The target was a VRR-NUC domain protein from Brachyspira.

Target sequence: MTSVDFDSLLKNIEIEQRDPQPLKESDVQALVFKYLENRDLDNHPSLSGIKAKSWGQIKLMKSQSIRKGHPDLMIEEPAGKYQMLYLELKKIGGRLDEYQIAWLKRHIAKGHACSVSYGYYDAIYKIEKYLQGEPIIWEEK

Starting minibinder sequence: QITLRELRDLLVESIDEAIAEAREKGSPSYRPLRALRLSIGEQEEKGPMSSYEMEVAINLFKRYLQ

A model of the two together, with the target as the first chain:
């Protein structure tokens, strides 16, 4: 048990001329994958975020059955009543598009564990809550 | 009042103390605490934590102490 009162300290952070910028989305993704490796957790990334830039890429994506709206990450670890977690990785301030929202609603209705994180530490937090069997299911606001 | 750098240093020191305690006790918190400590270092190679990221990291740390 730490003696430090972090809640009080957070409320008393000095006003700085410049707060550092939060991680961009690509850095969030890279760091989350490294976290999973360090944690030795089975996972698989999704190719759903690839944007086709040519006719050849469109054909390739169809041949690989890449689906719009699929979350960025699958945590292949059973926890609680679920066999795995689908997790969408956004930067702080990011937003879901209509395909992602539709995908989430459909799969949550089927009983899958699906969530969304905003930033690197939020992703870690939701992964660790999931592994402890706590509910982290995304709810549309 | 505390600066963001001072808060970061205190958090890391507190995590390191918690890691040592978890190792001695054989706590299941040892591995997630180690991973959090390493994750802070990995982020700092890309840039310092923002105030919001610091708050989230602290909340995660507190969860592992429960």
């Amino acid at each position: 048990m730490t003696s430090v009162d972090f809640d009080s300290l957070l409320k008393n952070i000095e006003i700085e001329q410049r707060d550092p910028q939060p991680l961009k989305e690509s850095d969030v993704q890279a760091l989350v994958f490294k976290y999973l490796e360090n944690r030795d957790l089975d996972n698989h990334p999704s190719l759903s975020g690839i944007k086709a830039k040519s006719w050849g890429q469109i054909k390739l994506m169809k041949s690989q059955s890449i689906r719009k709206g699929h979350p960025d990450l699958m945590i292949e670890e059973p926890a609680g009543k679920y066999q795995m977690l689908y997790l969408e990785l956004k930067k702080i301030g990011g937003r879901l598009d209509e395909y992602q929202i539709a995908w989430l609603k459909r799969h949550i209705a089927k009983g899958h564990a699906c969530s969304v994180s905003y930033g690197y530490y939020d992703a870690i937090y939701k992964i660790e809550k999931y592994l402890q069997g706590e509910p982290i299911i995304w709810e549309e606001k | 009042q505390i600066t963001l750098r001072e808060l970061r240093d205190l958090l890391v020191e507190s995590i390191d103390e918690a890691i040592a305690e978890a190792r001695e006790k054989g706590s299941p918190s040892y591995r997630p605490l180690r991973a959090l400590r390493l994750s802070i270092g990995e982020q700092e190679e890309k840039g310092p934590m923002s105030s919001y990221e610091m708050e989230v990291a602290i909340n995660l740390f507190k969860r592992y102490l429960q």

All structures and binding effects described here, however plausible, were computed rather than measured.

The first variant carried L11S, which appeared highly detrimental to predicted binding. In the starting design, which served as the initial template, L11 of binder helix 1 lay against target F6. The variant could not be placed reliably on the target. Serine is small and polar, so the edit probably removed nonpolar surface needed to cover the phenyl ring, although it may also have destabilized the helix.

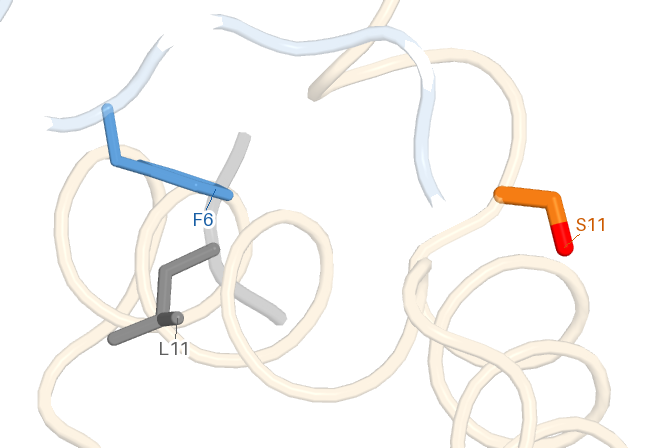
L11S near target F6, with the variant laid onto the template's pose (old side chain gray, new side chain orange, target residues blue). In every panel, a dashed line is a polar contact in that particular model; a bond that most other predictions lack is treated as absent in the text.

When S50G, A57Y and Y64V were introduced into the template, predicted binding was greatly weakened. Binder S50, in the loop before helix 3, had touched target P22, while A57 and Y64 of that helix had met target Y121 and E128, respectively. No dependable complex was obtained. Glycine may have loosened the loop, or tyrosine may have crowded the space that alanine occupied, but the effects could not be separated.

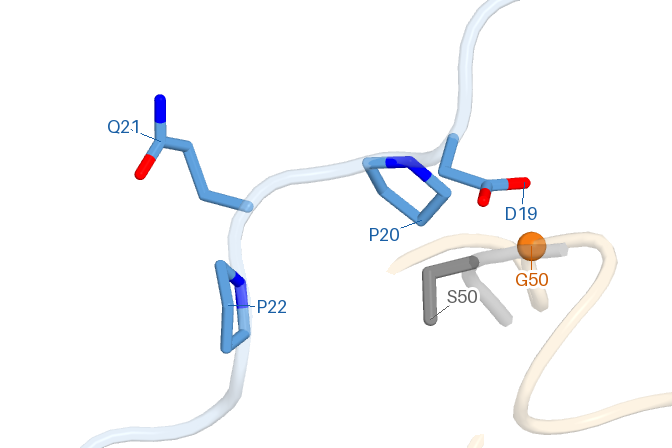
S50G with target D19, P20, Q21 and P22.

The L10G/S39E/E53D variant was severely impaired in modelled binding, and its position on the target was uncertain. Binder L10 had only grazed target F6 and L9, but glycine tends to destabilize a helix. S39 of helix 2 had hydrogen-bonded to target Y120, and E53 of helix 3 had contacted target P22 and Y121 while reaching the backbone of L23. A bulkier, charged residue at 39 or a shorter reach at 53 could each have contributed.

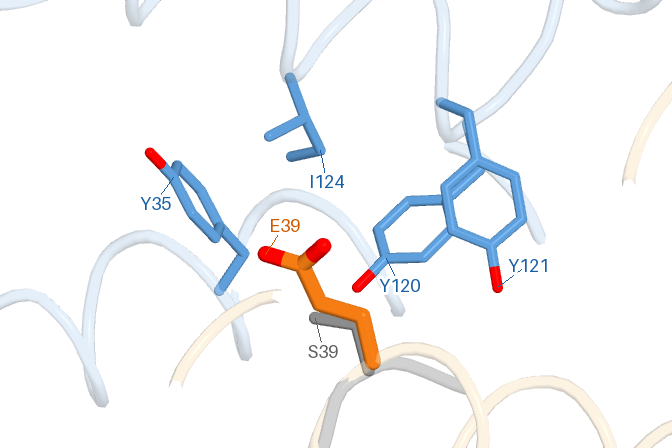
S39E with target Y35, Y120, Y121 and I124.

The combination of V12I, Q43E and K46L appeared very harmful to predicted binding and gave no reliable binding mode. Binder V12 had no persistent target contact. In helix 2, Q43 had sat among target L23, Y120 and Y121, hydrogen-bonding to the last, and K46 had lain along target L23 and L31 while forming a salt bridge with D27. The edits removed that positive charge and put a negative one beside hydrophobic side chains, plausibly compounding each other.

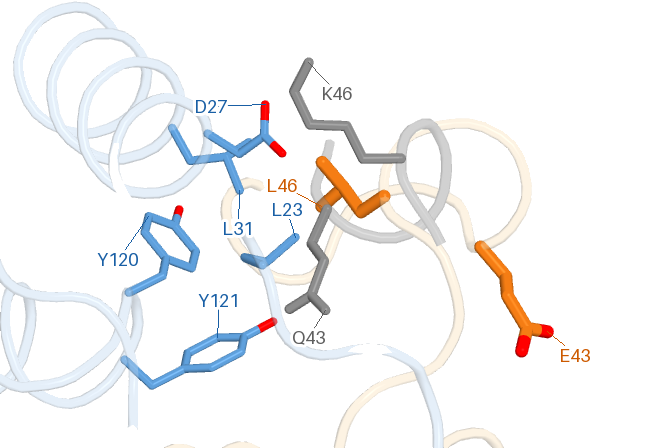
K46L and Q43E with target L23, D27, L31, Y120 and Y121.

With Q43H alone introduced into the template, predicted binding was improved. Histidine kept the contacts with target L23, Y120 and Y121, including the hydrogen bond to Y121, and binder E53 gained a contact with target I92. A flat ring that can still hydrogen-bond may have suited this tyrosine-lined site better than a flexible amide. The variant became the template.

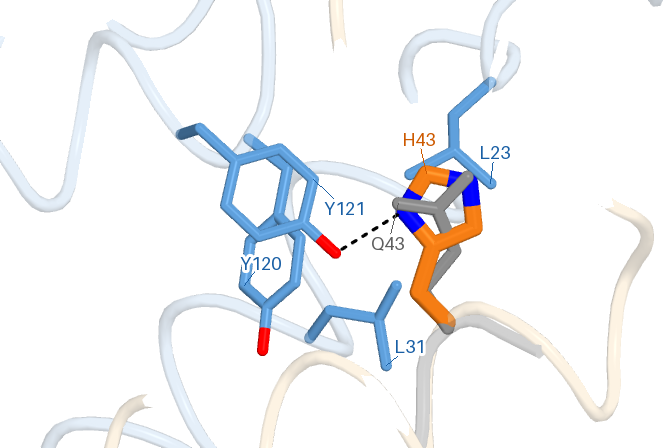
Q43H with target L23, L31, Y120 and Y121.

In the M49F/A57Y/L60Q variant, computed binding was strongly impaired, and no trustworthy arrangement of the two chains emerged. Binder M49, in a loop, and A57 had both bordered target Y121, while L60 of helix 3 had covered target I124 and Y125. Placing two aromatic rings around the same tyrosine may have caused crowding, and glutamine offered a more polar surface to the neighboring hydrophobic patch.

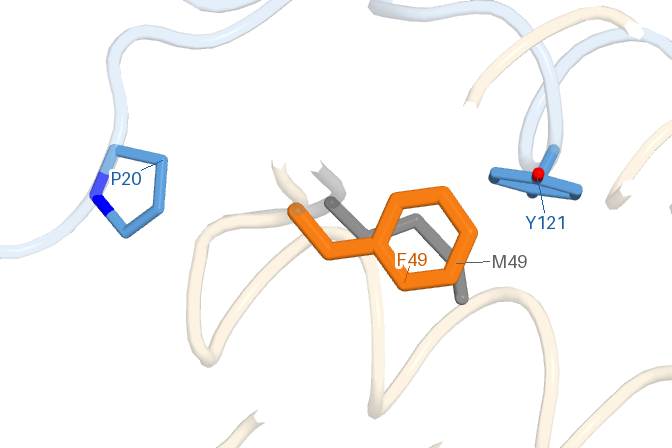
M49F with target P20 and Y121, the variant being laid onto the template's pose.

Q1M appeared inconsequential for predicted binding. Glutamine at the binder's N-terminus had only brushed target N12 and E14, and methionine rested more fully against both. Added nonpolar contact with polar loop residues was presumably worth little, and the template was retained.

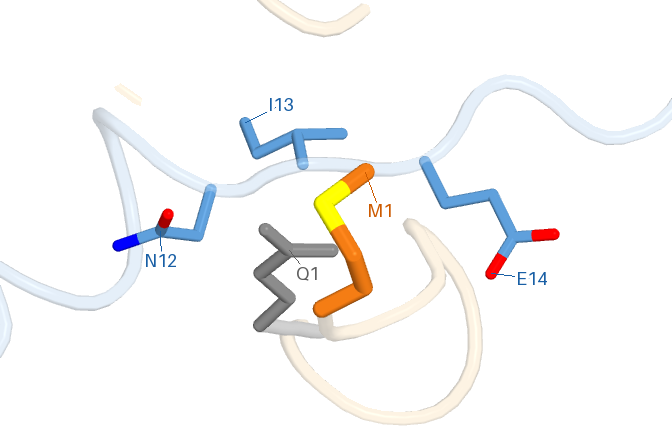
Q1M with target N12, I13 and E14.

When I2L, L38S and S39Q were introduced together, modelled binding was weakened drastically, leaving no credible docked structure. Binder I2 had touched target L9 and formed backbone hydrogen bonds with N12 and E14, which leucine could in principle preserve. L38 of helix 2 had made only marginal contact with target N38. Binder S39 had engaged target Y120 through packing and hydrogen bonds, and this second failure involving a longer residue there suggested limited room, without isolating the cause.

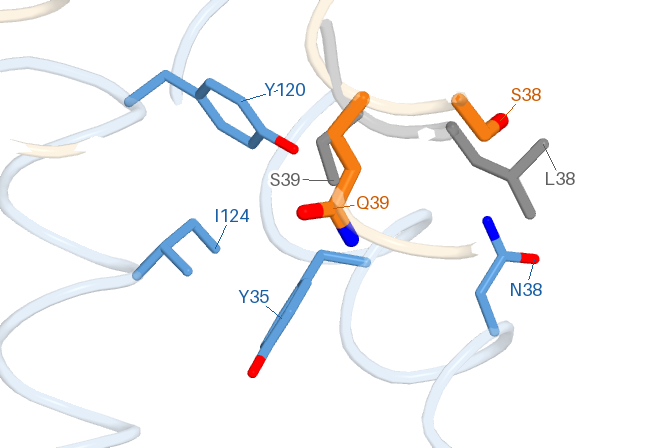
S39Q and L38S with target Y35, N38, Y120 and I124.

The Y52W variant was impaired in predicted binding. Tryptophan, near the start of binder helix 3, contacted target I92 just as tyrosine had. However, binder E53 lost its own contact with I92, while binder I2 gained one with target I13. The larger ring may have displaced its neighbor without engaging any additional target residue.

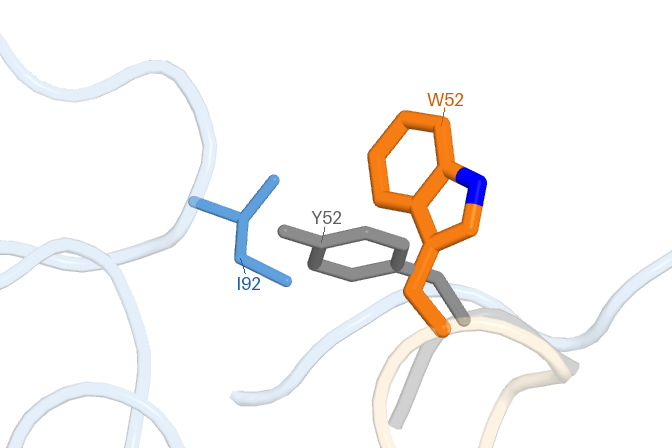
Y52W with target I92.

L11G, E42K and L60I together appeared strongly detrimental to computed binding, and the complex could not be modelled with confidence. Glycine removed the binder side chain that had met target F6, recalling L11S. In helix 2, E42 had formed a salt bridge with target K34, so lysine would have exchanged attraction for repulsion. Isoleucine at 60 also presented a different, β-branched shape to target I124 and Y125.

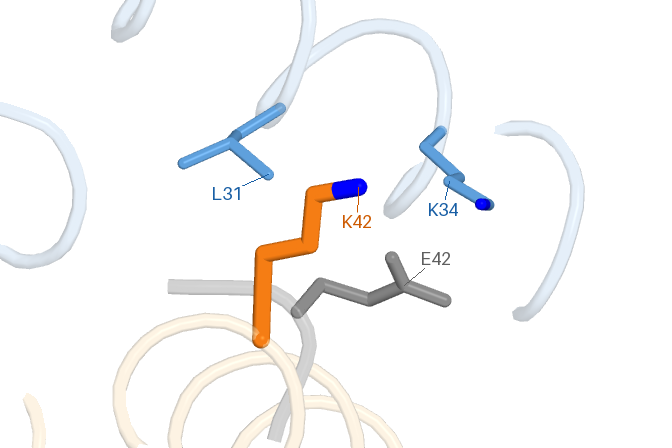
E42K with target L31 and K34, the variant being laid onto the template's pose.

On introduction of P48V, A57Y and R63E, predicted binding was weakened. In the binder loop, the contact of P48 with target P20 gave way to a glancing one between valine and target Q21. Y57 met target Y120, whereas alanine had met Y121. E63 in helix 3 relieved the like-charge pairing of arginine with target K129, but left target Y125 and scarcely reached R39. Binder H43 gained contact with target L31 but lost its hydrogen bond to Y121, and binder L36 and I40 also lost touch with that tyrosine. The bulk at 57 may have disturbed the fit around Y121.

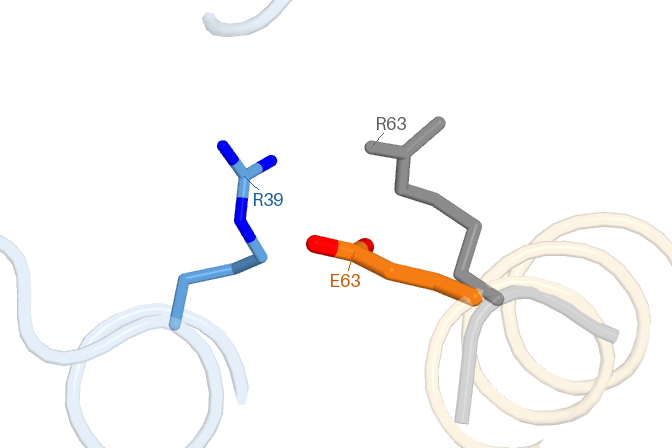
R63E with target R39, the template binder being laid onto the variant's pose.

For the E55K/L60Y/Y64V variant, modelled binding was greatly improved. All three edits lay in binder helix 3. K55 still touched target L10, Y60 still covered target I124 and Y125, and V64 contacted target Y125 where tyrosine had contacted E128. Binder V56 gained target D122, and binder L65 lost target T2. Lysine may have complemented the target's overall acidic N-terminal region, and valine may have let the helix settle closer, but no edit could be credited individually. This variant became the template.

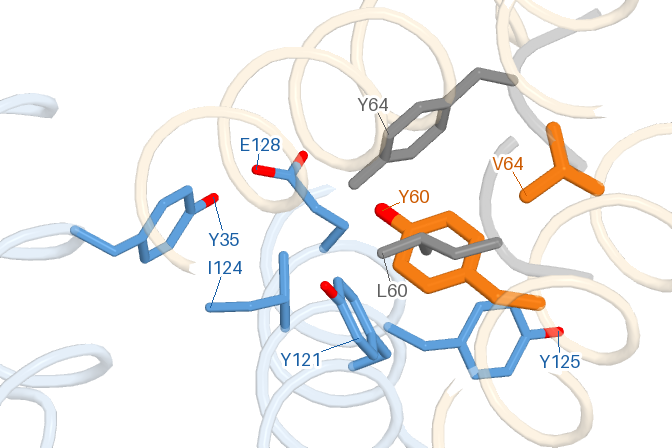
L60Y and Y64V with target Y35, Y121, I124, Y125 and E128.

Q1M, applied to the new template, appeared to have little effect on predicted binding. Methionine simply took over the contact of glutamine with target E14, consistent with a tolerant terminal position. The edit was not kept.

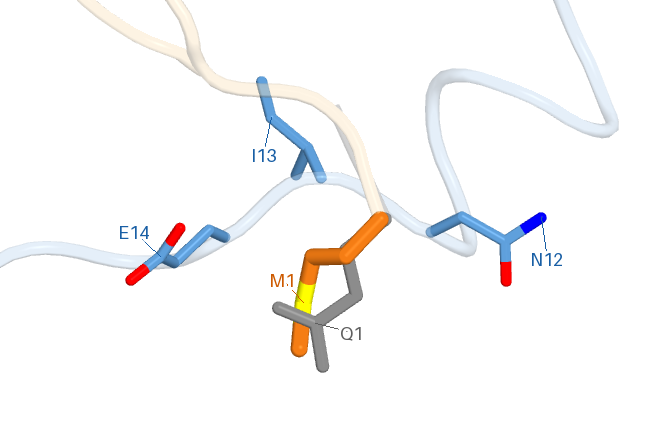
Q1M with target N12, I13 and E14.

When L38M was introduced, computed binding was left essentially unchanged. Neither leucine nor methionine at this helix 2 position touched the target consistently, so the conservative exchange had little to act on. The template stayed the same.

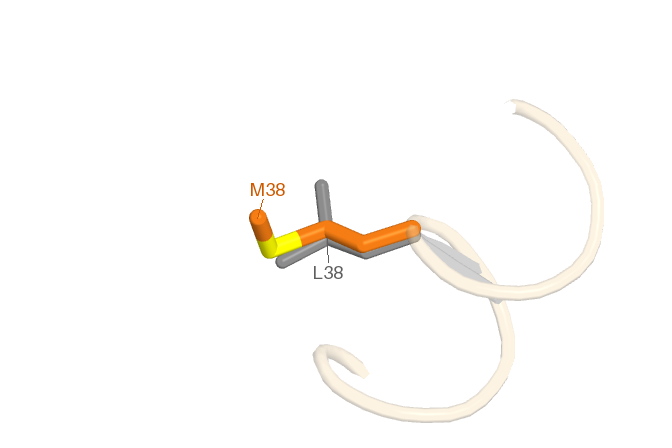
L38M, with no target residue close enough to be drawn.

The L4A/H43E/Y60L variant was heavily impaired in predicted binding and had no well-defined placement. Alanine shortened binder L4 of helix 1, which had reached target I13 and P20. Glutamate replaced the histidine among target L23, Y120 and Y121, so an acid at 43 again accompanied a large loss. Leucine at 60 had already been compatible with target I124 and Y125 in earlier templates, making the other two edits the likelier causes.

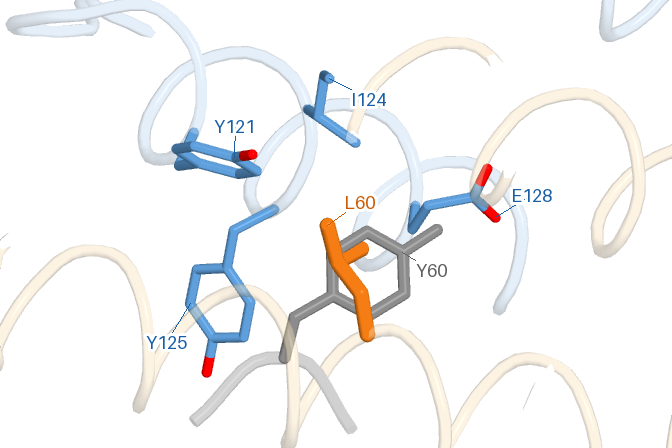
Y60L with target Y121, I124, Y125 and E128.

The set of I2L, L36I and R63M appeared detrimental to modelled binding. Binder L2 preserved the contact with target L9 and the backbone hydrogen bonds to N12 and E14. I36 in helix 2 added target I124 to Y121, and M63 added target E128 and K129 to Y125. Binder Y60 gained packing and a hydrogen bond with target Y35, and binder A35 replaced R31 beside target R39, but binder V64 lost target Y125. These mostly expanded contacts did not explain the decline.

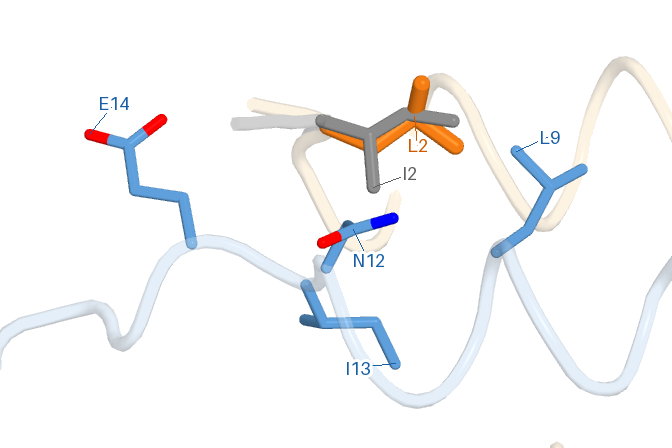
I2L with target L9, N12, I13 and E14.

When Q1M, L38M and Y60L were combined in the template, predicted binding was improved. Binder M1 touched target N12 as well as E14, M38 now reached target N38, and L60 retained target I124 and Y125. Along binder helix 2, E42 gained a hydrogen bond to target N38, and S39 exchanged its hydrogen bond to target Y120 for a backbone one with Y121. Binder A35 gained contact with target R39, while binder R31 withdrew from that like charge. Because each methionine had been neutral alone, the benefit may have come from leucine or from the combination. Tyrosine at 60 was evidently dispensable, and the variant became the template.

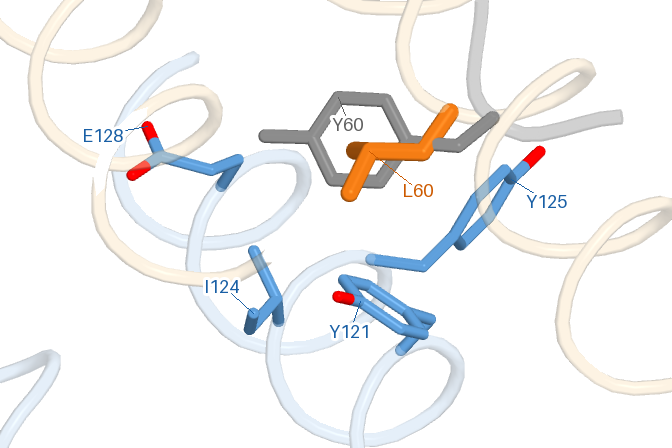
Y60L with target Y121, I124, Y125 and E128.

In the K62L variant, computed binding was about the same. Leucine in binder helix 3 lay against target F6 as lysine had, suggesting that either aliphatic chain sufficed. The salt bridge from K62 to target D7 in the starting design was already absent from the template. Binder L10 gained contact with target F6, and binder H43 and E53 gained interactions with target Y121, while S39 lost its backbone hydrogen bond there. The edit was not adopted.

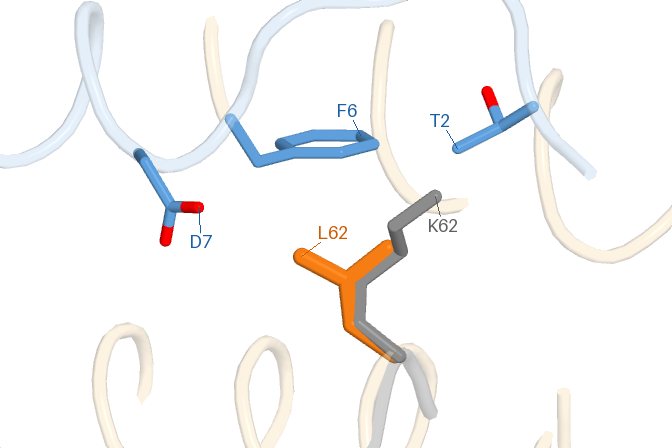
K62L with target T2, F6 and D7.

S50V appeared highly detrimental to predicted binding. Serine in the binder loop had touched only target P22, whereas valine also met D19 and P20. Binder E53 lost target P22, and the hydrogen bonds from binder S39 to target Y121 and from binder E42 to target N38 disappeared. New contacts of binder I40 and E53 with target Y121, and of H43 with target L31, did not compensate. The branched side chain may have wedged against the target's proline-rich loop and shifted the neighboring helices.

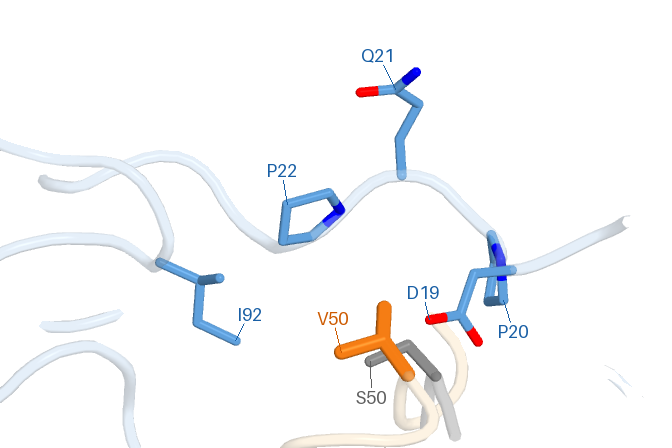
S50V with target D19, P20, Q21, P22 and I92.

The best design was the template containing Q1M, L38M, Q43H, E55K and Y64V, with position 60 restored to leucine. It was predicted to bind far better than the starting design, through a confidently modelled interface.

Final sequence: MITLRELRDLLVESIDEAIAEAREKGSPSYRPLRALRMSIGEHEEKGPMSSYEMKVAINLFKRVLQ

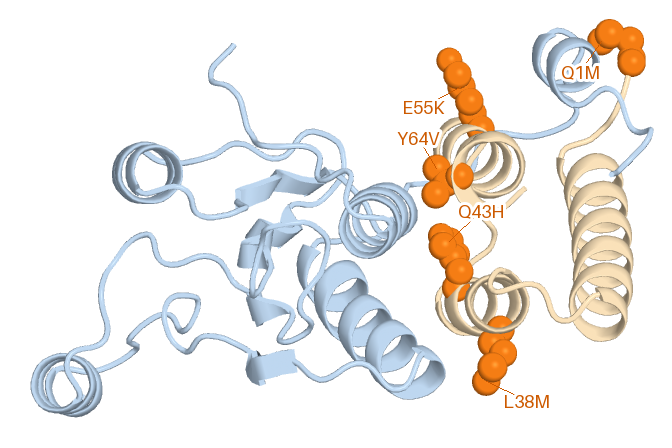
The final complex, with the target in pale blue, the binder in pale orange and side chains differing from the start as orange spheres.

Overall, the predictions favored a binder that covered two largely hydrophobic target regions. At target F6, L9, L10 and I13, they favored nonpolar side chains at binder positions 2, 4, 7, 11 and 58, with the binder's N-terminal backbone paired to target N12 and E14. Around target L23, Y120, Y121, I124 and Y125, they favored histidine at binder position 43, small residues at 39 and 57, and leucine at 36 and 60. K55 and V64 were supported as a pair. At the margins, the favored design kept binder K46 opposite target D27, E42 near target K34 and N38, S50 against target P22, and Y52 against target I92. Positions 1, 38 and 62 tolerated the substitutions tested.

Single edits argued against serine at binder position 11, valine at 50 and tryptophan at 52. Combined edits argued, less conclusively, against glutamate at 43, longer side chains at 39, tyrosine at 57, glycine in helix 1, and loss of the complementary charges at 42 and 46. Additional contacts alone did not ensure better predicted binding.